A methionine on one of the target's helices lies at the heart of this binding site, flanked by leucines and followed by a glycine-rich loop that carries a phenylalanine. Around these greasy side chains runs a rim of charged ones, many of them glutamates. The target is a STAS/SEC14 domain-containing protein from Methylococcaceae, or possibly one domain of it, and the binder is a 92-residue minibinder.

Target sequence: MSAKIISTTDGIVTIKITGLFTYPDQLALQNATIDLIPQQGKISVLSIYEDFQGWSKDDRWEDVSFQEKSDPYIKKMAIVGEEKWRELALMSVGAGFRGFPVAYFQTAELDKAKAWLMSE

Starting binder sequence: MSRRRRRRRYRLTATEPDGRSETFVFEFSDDGEVTASSADAARKAWRYIRALLGLNLDAGEPDPDELREITLELEHDDGTTTLVARSRRVRQ

This is the structural model for those sequences.
Amino acid sequence: MSAKIISTTDGIVTIKITGLFTYPDQLALQNATIDLIPQQGKISVLSIYEDFQGWSKDDRWEDVSFQEKSDPYIKKMAIVGEEKWRELALMSVGAGFRGFPVAYFQTAELDKAKAWLMSE
Amino acid sequence: MSRRRRRRRYRLTATEPDGRSETFVFEFSDDGEVTASSADAARKAWRYIRALLGLNLDAGEPDPDELREITLELEHDDGTTTLVARSRRVRQ
Repeated sequence: MSAKIISTTDGIVTIKITGLFTYPDQLALQNATIDLIPQQGKISVLSIYEDFQGWSKDDRWEDVSFQEKSDPYIKKMAIVGEEKWRELALMSVGAGFRGFPVAYFQTAELDKAKAWLMSE
Repeated sequence: MSRRRRRRRYRLTATEPDGRSETFVFEFSDDGEVTASSADAARKAWRYIRALLGLNLDAGEPDPDELREITLELEHDDGTTTLVARSRRVRQ
């Protein structure tokens, strides 16, 4: 599995995605977070892309029904990764089309991303 | 002192197998803002973008099983475009 939750502290669910992001990886992340969302009211999400190689071939990426159900429980989302992925990553998560702010930070800006997630 | 403010304008065109076609135009800014014509238009664009990502079209290789013609282009200030992703090969 190339994707895992590495922290859930301070109301931030931190996810690390290494290499190629697959739809089974997405499903595993969804299953791992399903109990956290109702318990905490609202969460923030930090996704760290490490050696990111994009998205695997899968017809199911078009299905955003889980995201639509989870959106009311999300406060903010930050993505940390290489500059070349900024726009595709923002598009993939629907930045600007969802009910919460999304921001992209370069790999060296992890601390800046965490500070942004903690800000109001 | 001056903030760099870059807005990147994208055009997404989707043509269904029955020939019905839609075009979505949206912009990103450095602060993550996106402008779209409506919430419904935004959701349709998002789903088409996710479909393109799921085709894994490295090096412009087409997917013969995808019957929709979906194209994502970056529009430059001079009116030219750069192809970002495409679901099918352009026919001659």

All the structures and binding outcomes here are computational estimates, and none has been measured.

In the starting model, the binder surrounds that methionine, M91, with Y10, F26, F28 and L72 from its strands and I49 from its helix. The same helix lays W46 between the target's V64 and F97, while R50 hydrogen-bonds to the target's backbone. At the rim, the binder's R8, R43, D63 and R68 form salt bridges with the target's E87, E68, K57 and E62, respectively. A script chooses the substitutions, and each trial is compared with the working design, the best one so far.

Trial 1 is E66K, a charge reversal at a binder loop position that has no lasting contact with the target. The substitution is predicted to be neutral, and the working design stays as it is. The lysine finds no partner either, which probably explains why its charge matters so little.

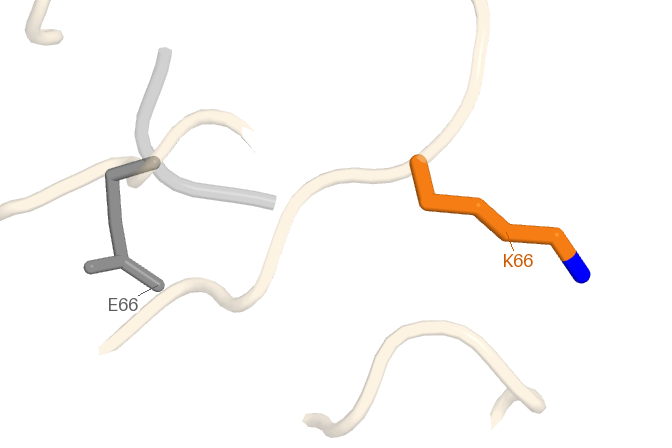
E66K, with the old binder laid onto the new pose and no target residue near enough to draw; close-ups show the old side chain in gray, the new one in orange and target residues in blue. Each close-up shows one of several predicted models, with close polar atoms joined by dashes; only those that persist from model to model count as bonds in the text.

Trial 2 combines F28M and D40E. The binder's F28, on the second strand, rests against the target's L90 and M91, while D40, in the helix, is out of contact. The pair ranks about the same and is not kept. Methionine reaches the same target residues as phenylalanine, and the new glutamate touches nothing. A long, flexible hydrophobic side chain seems able to stand in for the ring.

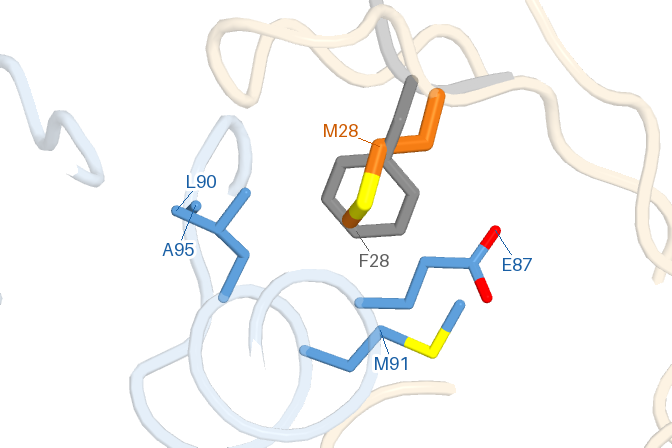
F28M beside the target's E87, L90, M91 and A95.

Trial 3, R68H, replaces the binder loop arginine that pairs with the target's E62. The predicted effect is negative. Histidine, shorter and mostly uncharged, loses touch with the target. The binder's R89 picks up a salt bridge to E62, but apparently that does not make up for the original.

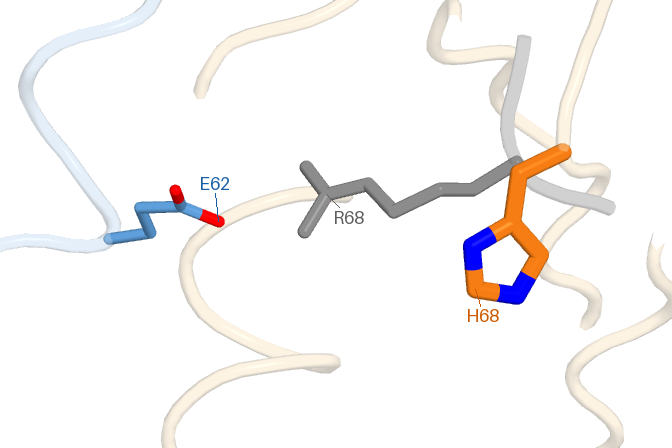
R68H and the target's E62.

Trial 4 brings G32V and L53M. G32, on the binder's third strand, only grazes the target's A95, G96 and V102, and L53, in the loop after the helix, leans on the target's W55 and S92. The calculation has no clear preference, so neither is carried forward. Methionine keeps the leucine's partners. The new valine settles against the target's L90 and A95, but the binder's V34 lets go of A95 and G96, so one contact may simply be traded for another.

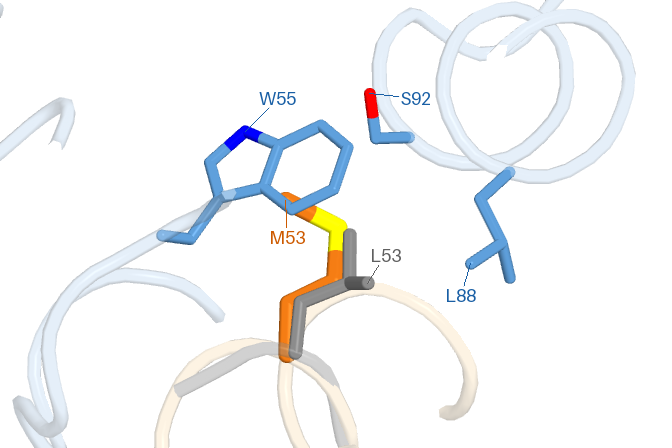
L53M with the target's W55, L88 and S92.

In trial 5 the substitutions are A42G and N56D. The binder's A42 touches the target's F97 from the helix, and N56 lies against the target's K57 from a loop. Together they are predicted to be beneficial, and both enter the working design. Glycine only brushes F97, and aspartate holds no stable contact. Elsewhere, the binder's F26 now reaches F97, F28 reaches E87 and R47 reaches V64. Those same contacts appear with the neutral E66K, however, so they do not explain the gain, and neither substitution can be credited alone.

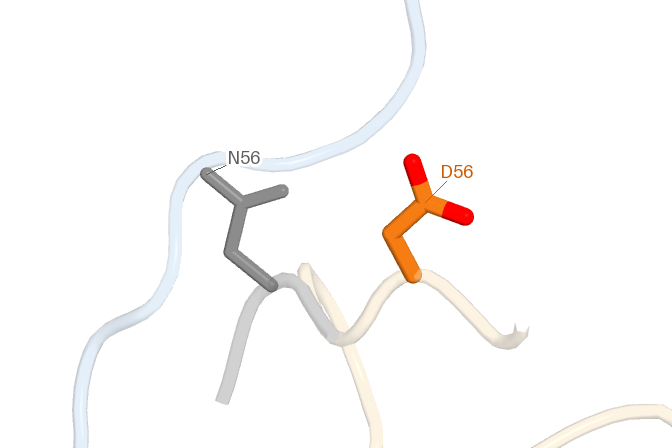
N56D, with the old binder laid onto the new pose and no target residue close enough to show.

Trial 6 pairs W46I with L53E. The binder's W46 spreads across the target's V64, Q67, V93, G94, F97 and R98 and hydrogen-bonds to the backbone of S92. L53 now lies against the target's W55, W61 and S92. This variant ranks far worse. Isoleucine keeps only G94 and has no side-chain NH to donate a hydrogen bond. Glutamate still touches W55 and hydrogen-bonds to S92, but loses W61, as does the backbone-binding arm of the binder's R50. Both the missing indole and a charge placed beside aromatic rings could be costly.

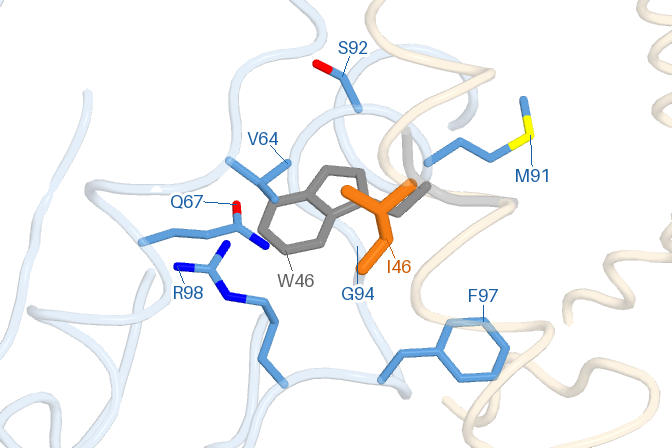
W46I among the target's V64, Q67, M91, S92, G94, F97 and R98.

Trial 7 is V34S, on the binder's third strand, where valine covers the target's A95 and G96. It is disfavored by the calculation. Serine hydrogen-bonds to the backbone of A95 and touches F97, but gives up the valine's nonpolar contacts. A hydroxyl must shed water to make such a bond, so the exchange may return less than the hydrophobic cover did.

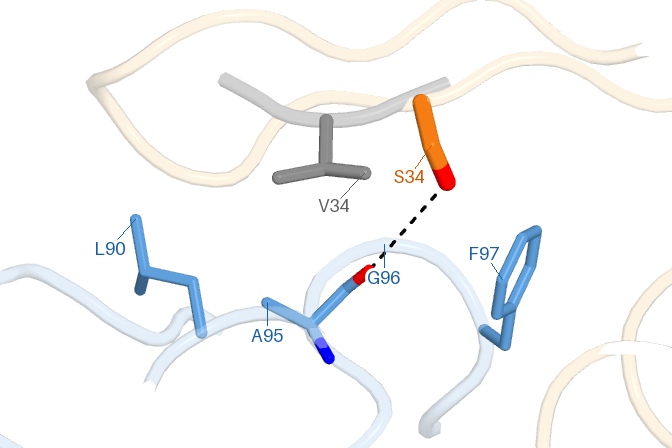
V34S next to the target's L90, A95, G96 and F97.

Trial 8, R47W, changes a binder helix residue that lies along the target's V64. The substitution is predicted to be deleterious. Tryptophan sits against the target's E62 instead and hydrogen-bonds to its backbone. The likely cost is leaving V64 and removing a positive charge from an acidic neighborhood.

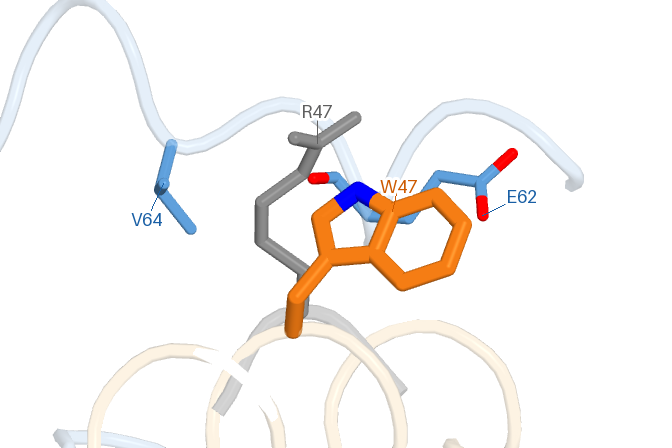
R47W with the target's E62 and V64.

Trial 9 joins F28M to W46L. The binder's F28 by now touches the target's E87 as well as L90 and M91, and W46 still spans the surface from V64 to R98. The predicted effect is strongly negative. Methionine holds on to L90 and M91, whereas leucine keeps just V64 and G94 and loses the hydrogen bond to S92. Since F28M was tolerated in an earlier pairing, suspicion falls on W46L, though it is not tested alone. Neither aliphatic replacement matches the reach of the indole.

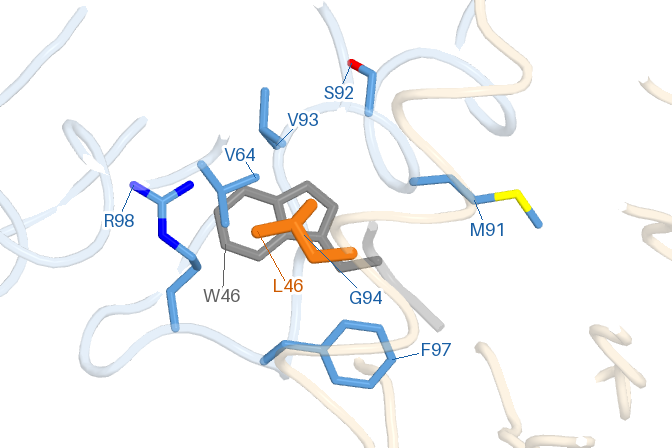
W46L amid the target's V64, M91, S92, V93, G94, F97 and R98.

Trial 10 is L72K, on the binder's fourth strand, where leucine touches the target's M91. The calculation disfavors it heavily. Lysine makes no lasting contact with the target. It probably leaves a gap beside M91 while bringing a charge into a hydrophobic cluster, which could also unsettle the binder's own fold.

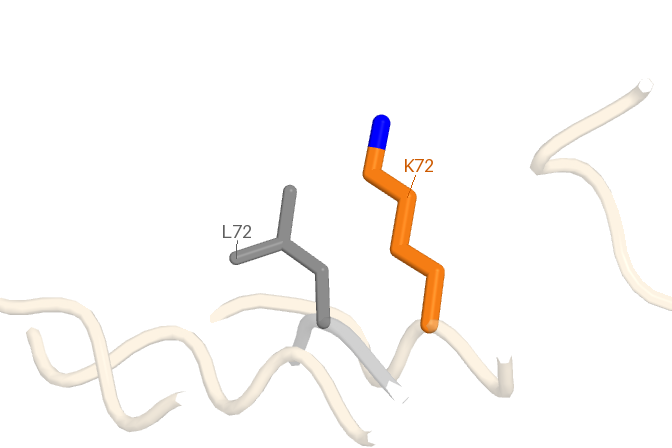
L72K, with the old binder laid onto the new pose and no target residue within drawing range.

Trial 11, L57P, alters a binder loop residue that does not engage the target. The predicted effect is positive, and the proline joins the working design. It makes no target contact either, and the rest of the interface is unchanged. Proline restricts the backbone and might steady the loop, but the contacts offer no explanation.

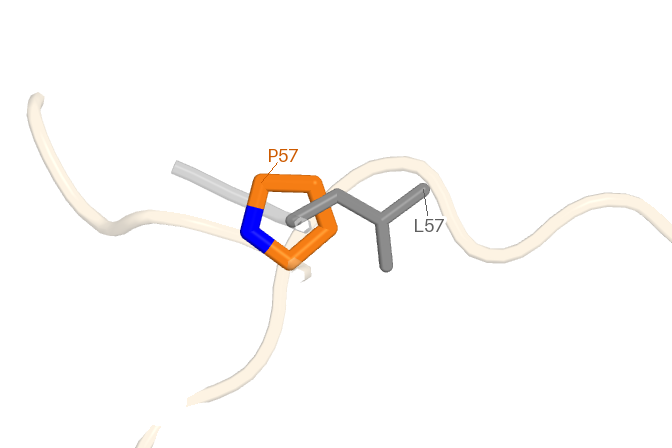
L57P, with no target residue close enough to draw.

Trial 12 makes F28I and I49V. The binder's F28 lies across the target's E87, L90 and M91, and I49 meets M91 from the helix. The result ranks much worse. Isoleucine at 28 only skims E87 and L90 and no longer reaches M91, while valine at 49 still touches it. Trimming both side chains plausibly loosens the fit around the methionine. Position 28 may need the reach of phenylalanine or methionine, although the two substitutions cannot be separated.

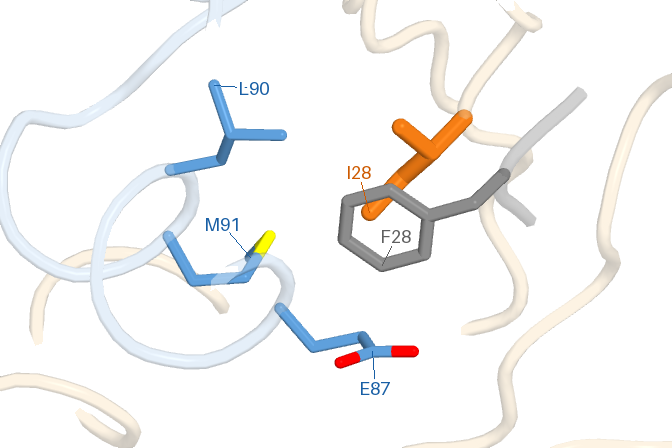
F28I facing the target's E87, L90 and M91.

Trial 13 changes neighbors in a binder loop, A36I and S37E. A36 touches the target's F97, and S37 is clear of the target. The pair is favored by the calculation, and both are carried forward. Neither new side chain holds a target contact. Elsewhere, the binder's W46 rests against F97 and R47 gains a salt bridge to the target's E68, while F26 leaves F97. The benefit may come indirectly, through a small shift in how the helix sits.

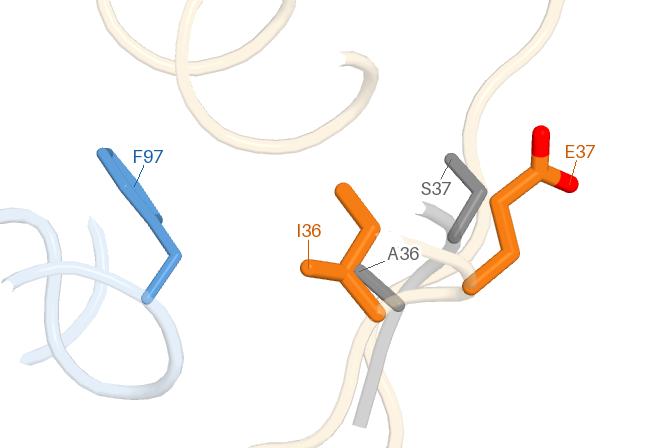
A36I and S37E near the target's F97.

Trial 14, L72F, puts a ring in place of the binder leucine that contacts the target's M91. It is predicted to be deleterious. Phenylalanine keeps M91 and adds the target's L88, but the binder's Y10 loses M91 and R8 lies less closely against E87. The ring may crowd its neighbors. Taken with L72K, this suggests that the position needs both leucine's hydrophobicity and something near its size.

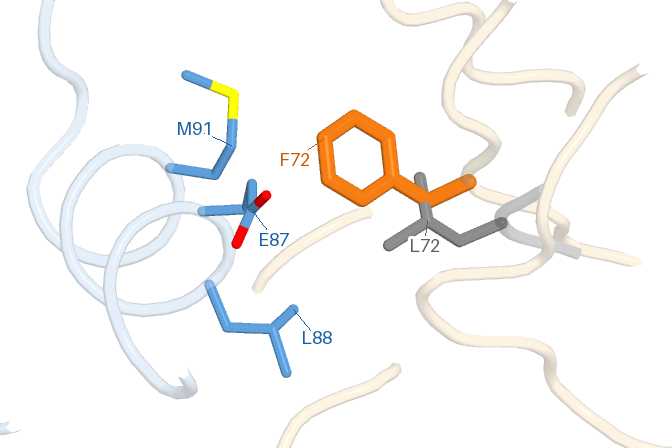
L72F with the target's E87, L88 and M91.

Trial 15 is R43G, at a binder helix position where the arginine now lies against the target's F97. This design ranks worse. Glycine makes only glancing contact with the ring. Besides uncovering F97, it follows directly on the glycine at 42, which may weaken the helix.

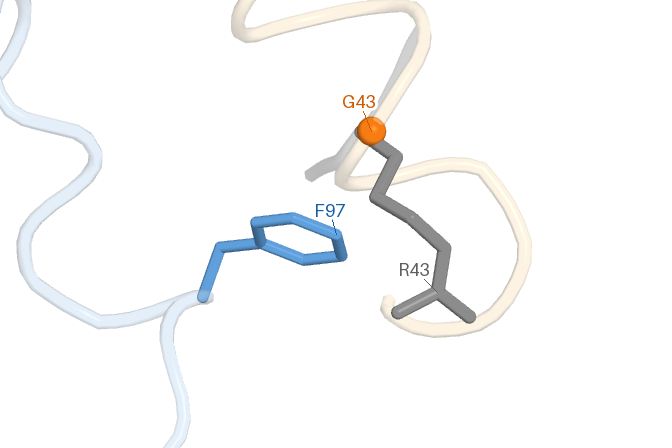
R43G beside the target's F97.

Trial 16 combines R8V and G42S. R8, on the binder's first strand, lies against the target's E87 and forms a salt bridge with it, while G42 just brushes F97. The predicted effect is negative, and the working design stands. Valine does not engage the target, the binder's Y10 loses its hydrogen bond to E87, and serine comes into contact with F97. Losing the polar hold on E87 is a plausible cause, but the serine may contribute too.

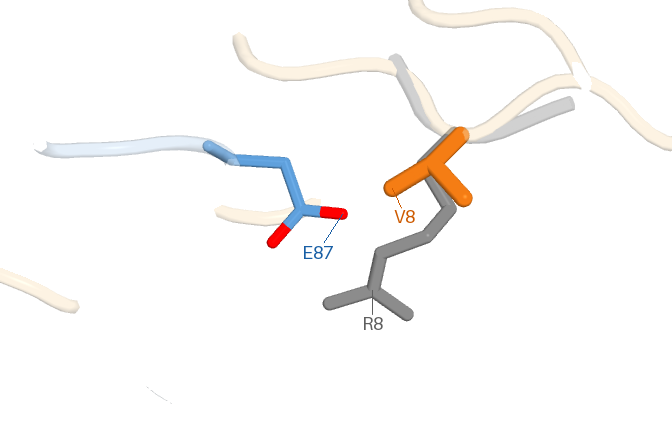
R8V and the target's E87.

The best design overall is the one from trial 13, carrying A36I, S37E, A42G, N56D and L57P. It ranks far better than the start, and its interface is predicted with confidence. None of those substitutions adds a firm contact of its own, so the predicted gains seem to be indirect.

Final binder sequence: MSRRRRRRRYRLTATEPDGRSETFVFEFSDDGEVTIESADAGRKAWRYIRALLGLDPDAGEPDPDELREITLELEHDDGTTTLVARSRRVRQ

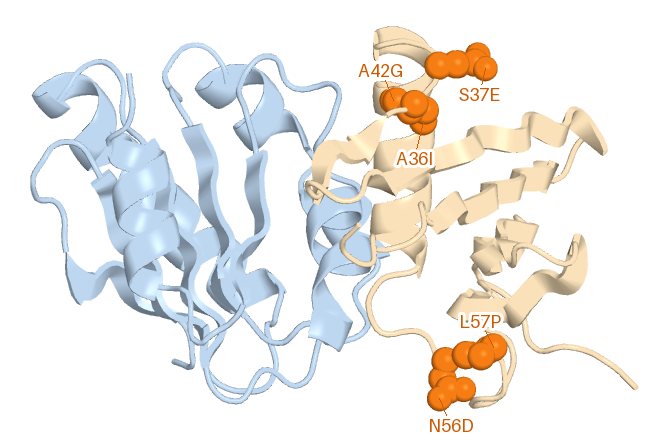
The whole final complex, with the target in pale blue, the binder in pale orange and the side chains that differ from the start as orange spheres.

The predictions favor a binder that fits closely around the target's M91, using Y10, F26, F28, I49 and L72. Leucine is preferred at 72 over both lysine and phenylalanine, and position 28 appears to need a long hydrophobic side chain. They also favor tryptophan at 46, which stretches from the target's V64 to R98 and hydrogen-bonds to the backbone of S92. Around this core, the preferred designs keep valine at 34 against the target's A95 and a nonpolar residue at 53 against its W55.

At the rim, the predictions favor arginines: the binder's R8 for the target's E87, R47 for V64 and E68, R68 for E62, and R43 for F97. R50, never varied here, supplies hydrogen bonds to the target's backbone. The changes to avoid, by these calculations, are shrinking the central hydrophobic side chains, putting charge or extra bulk beside M91, and giving up the rim arginines, even when the replacement makes a new hydrogen bond.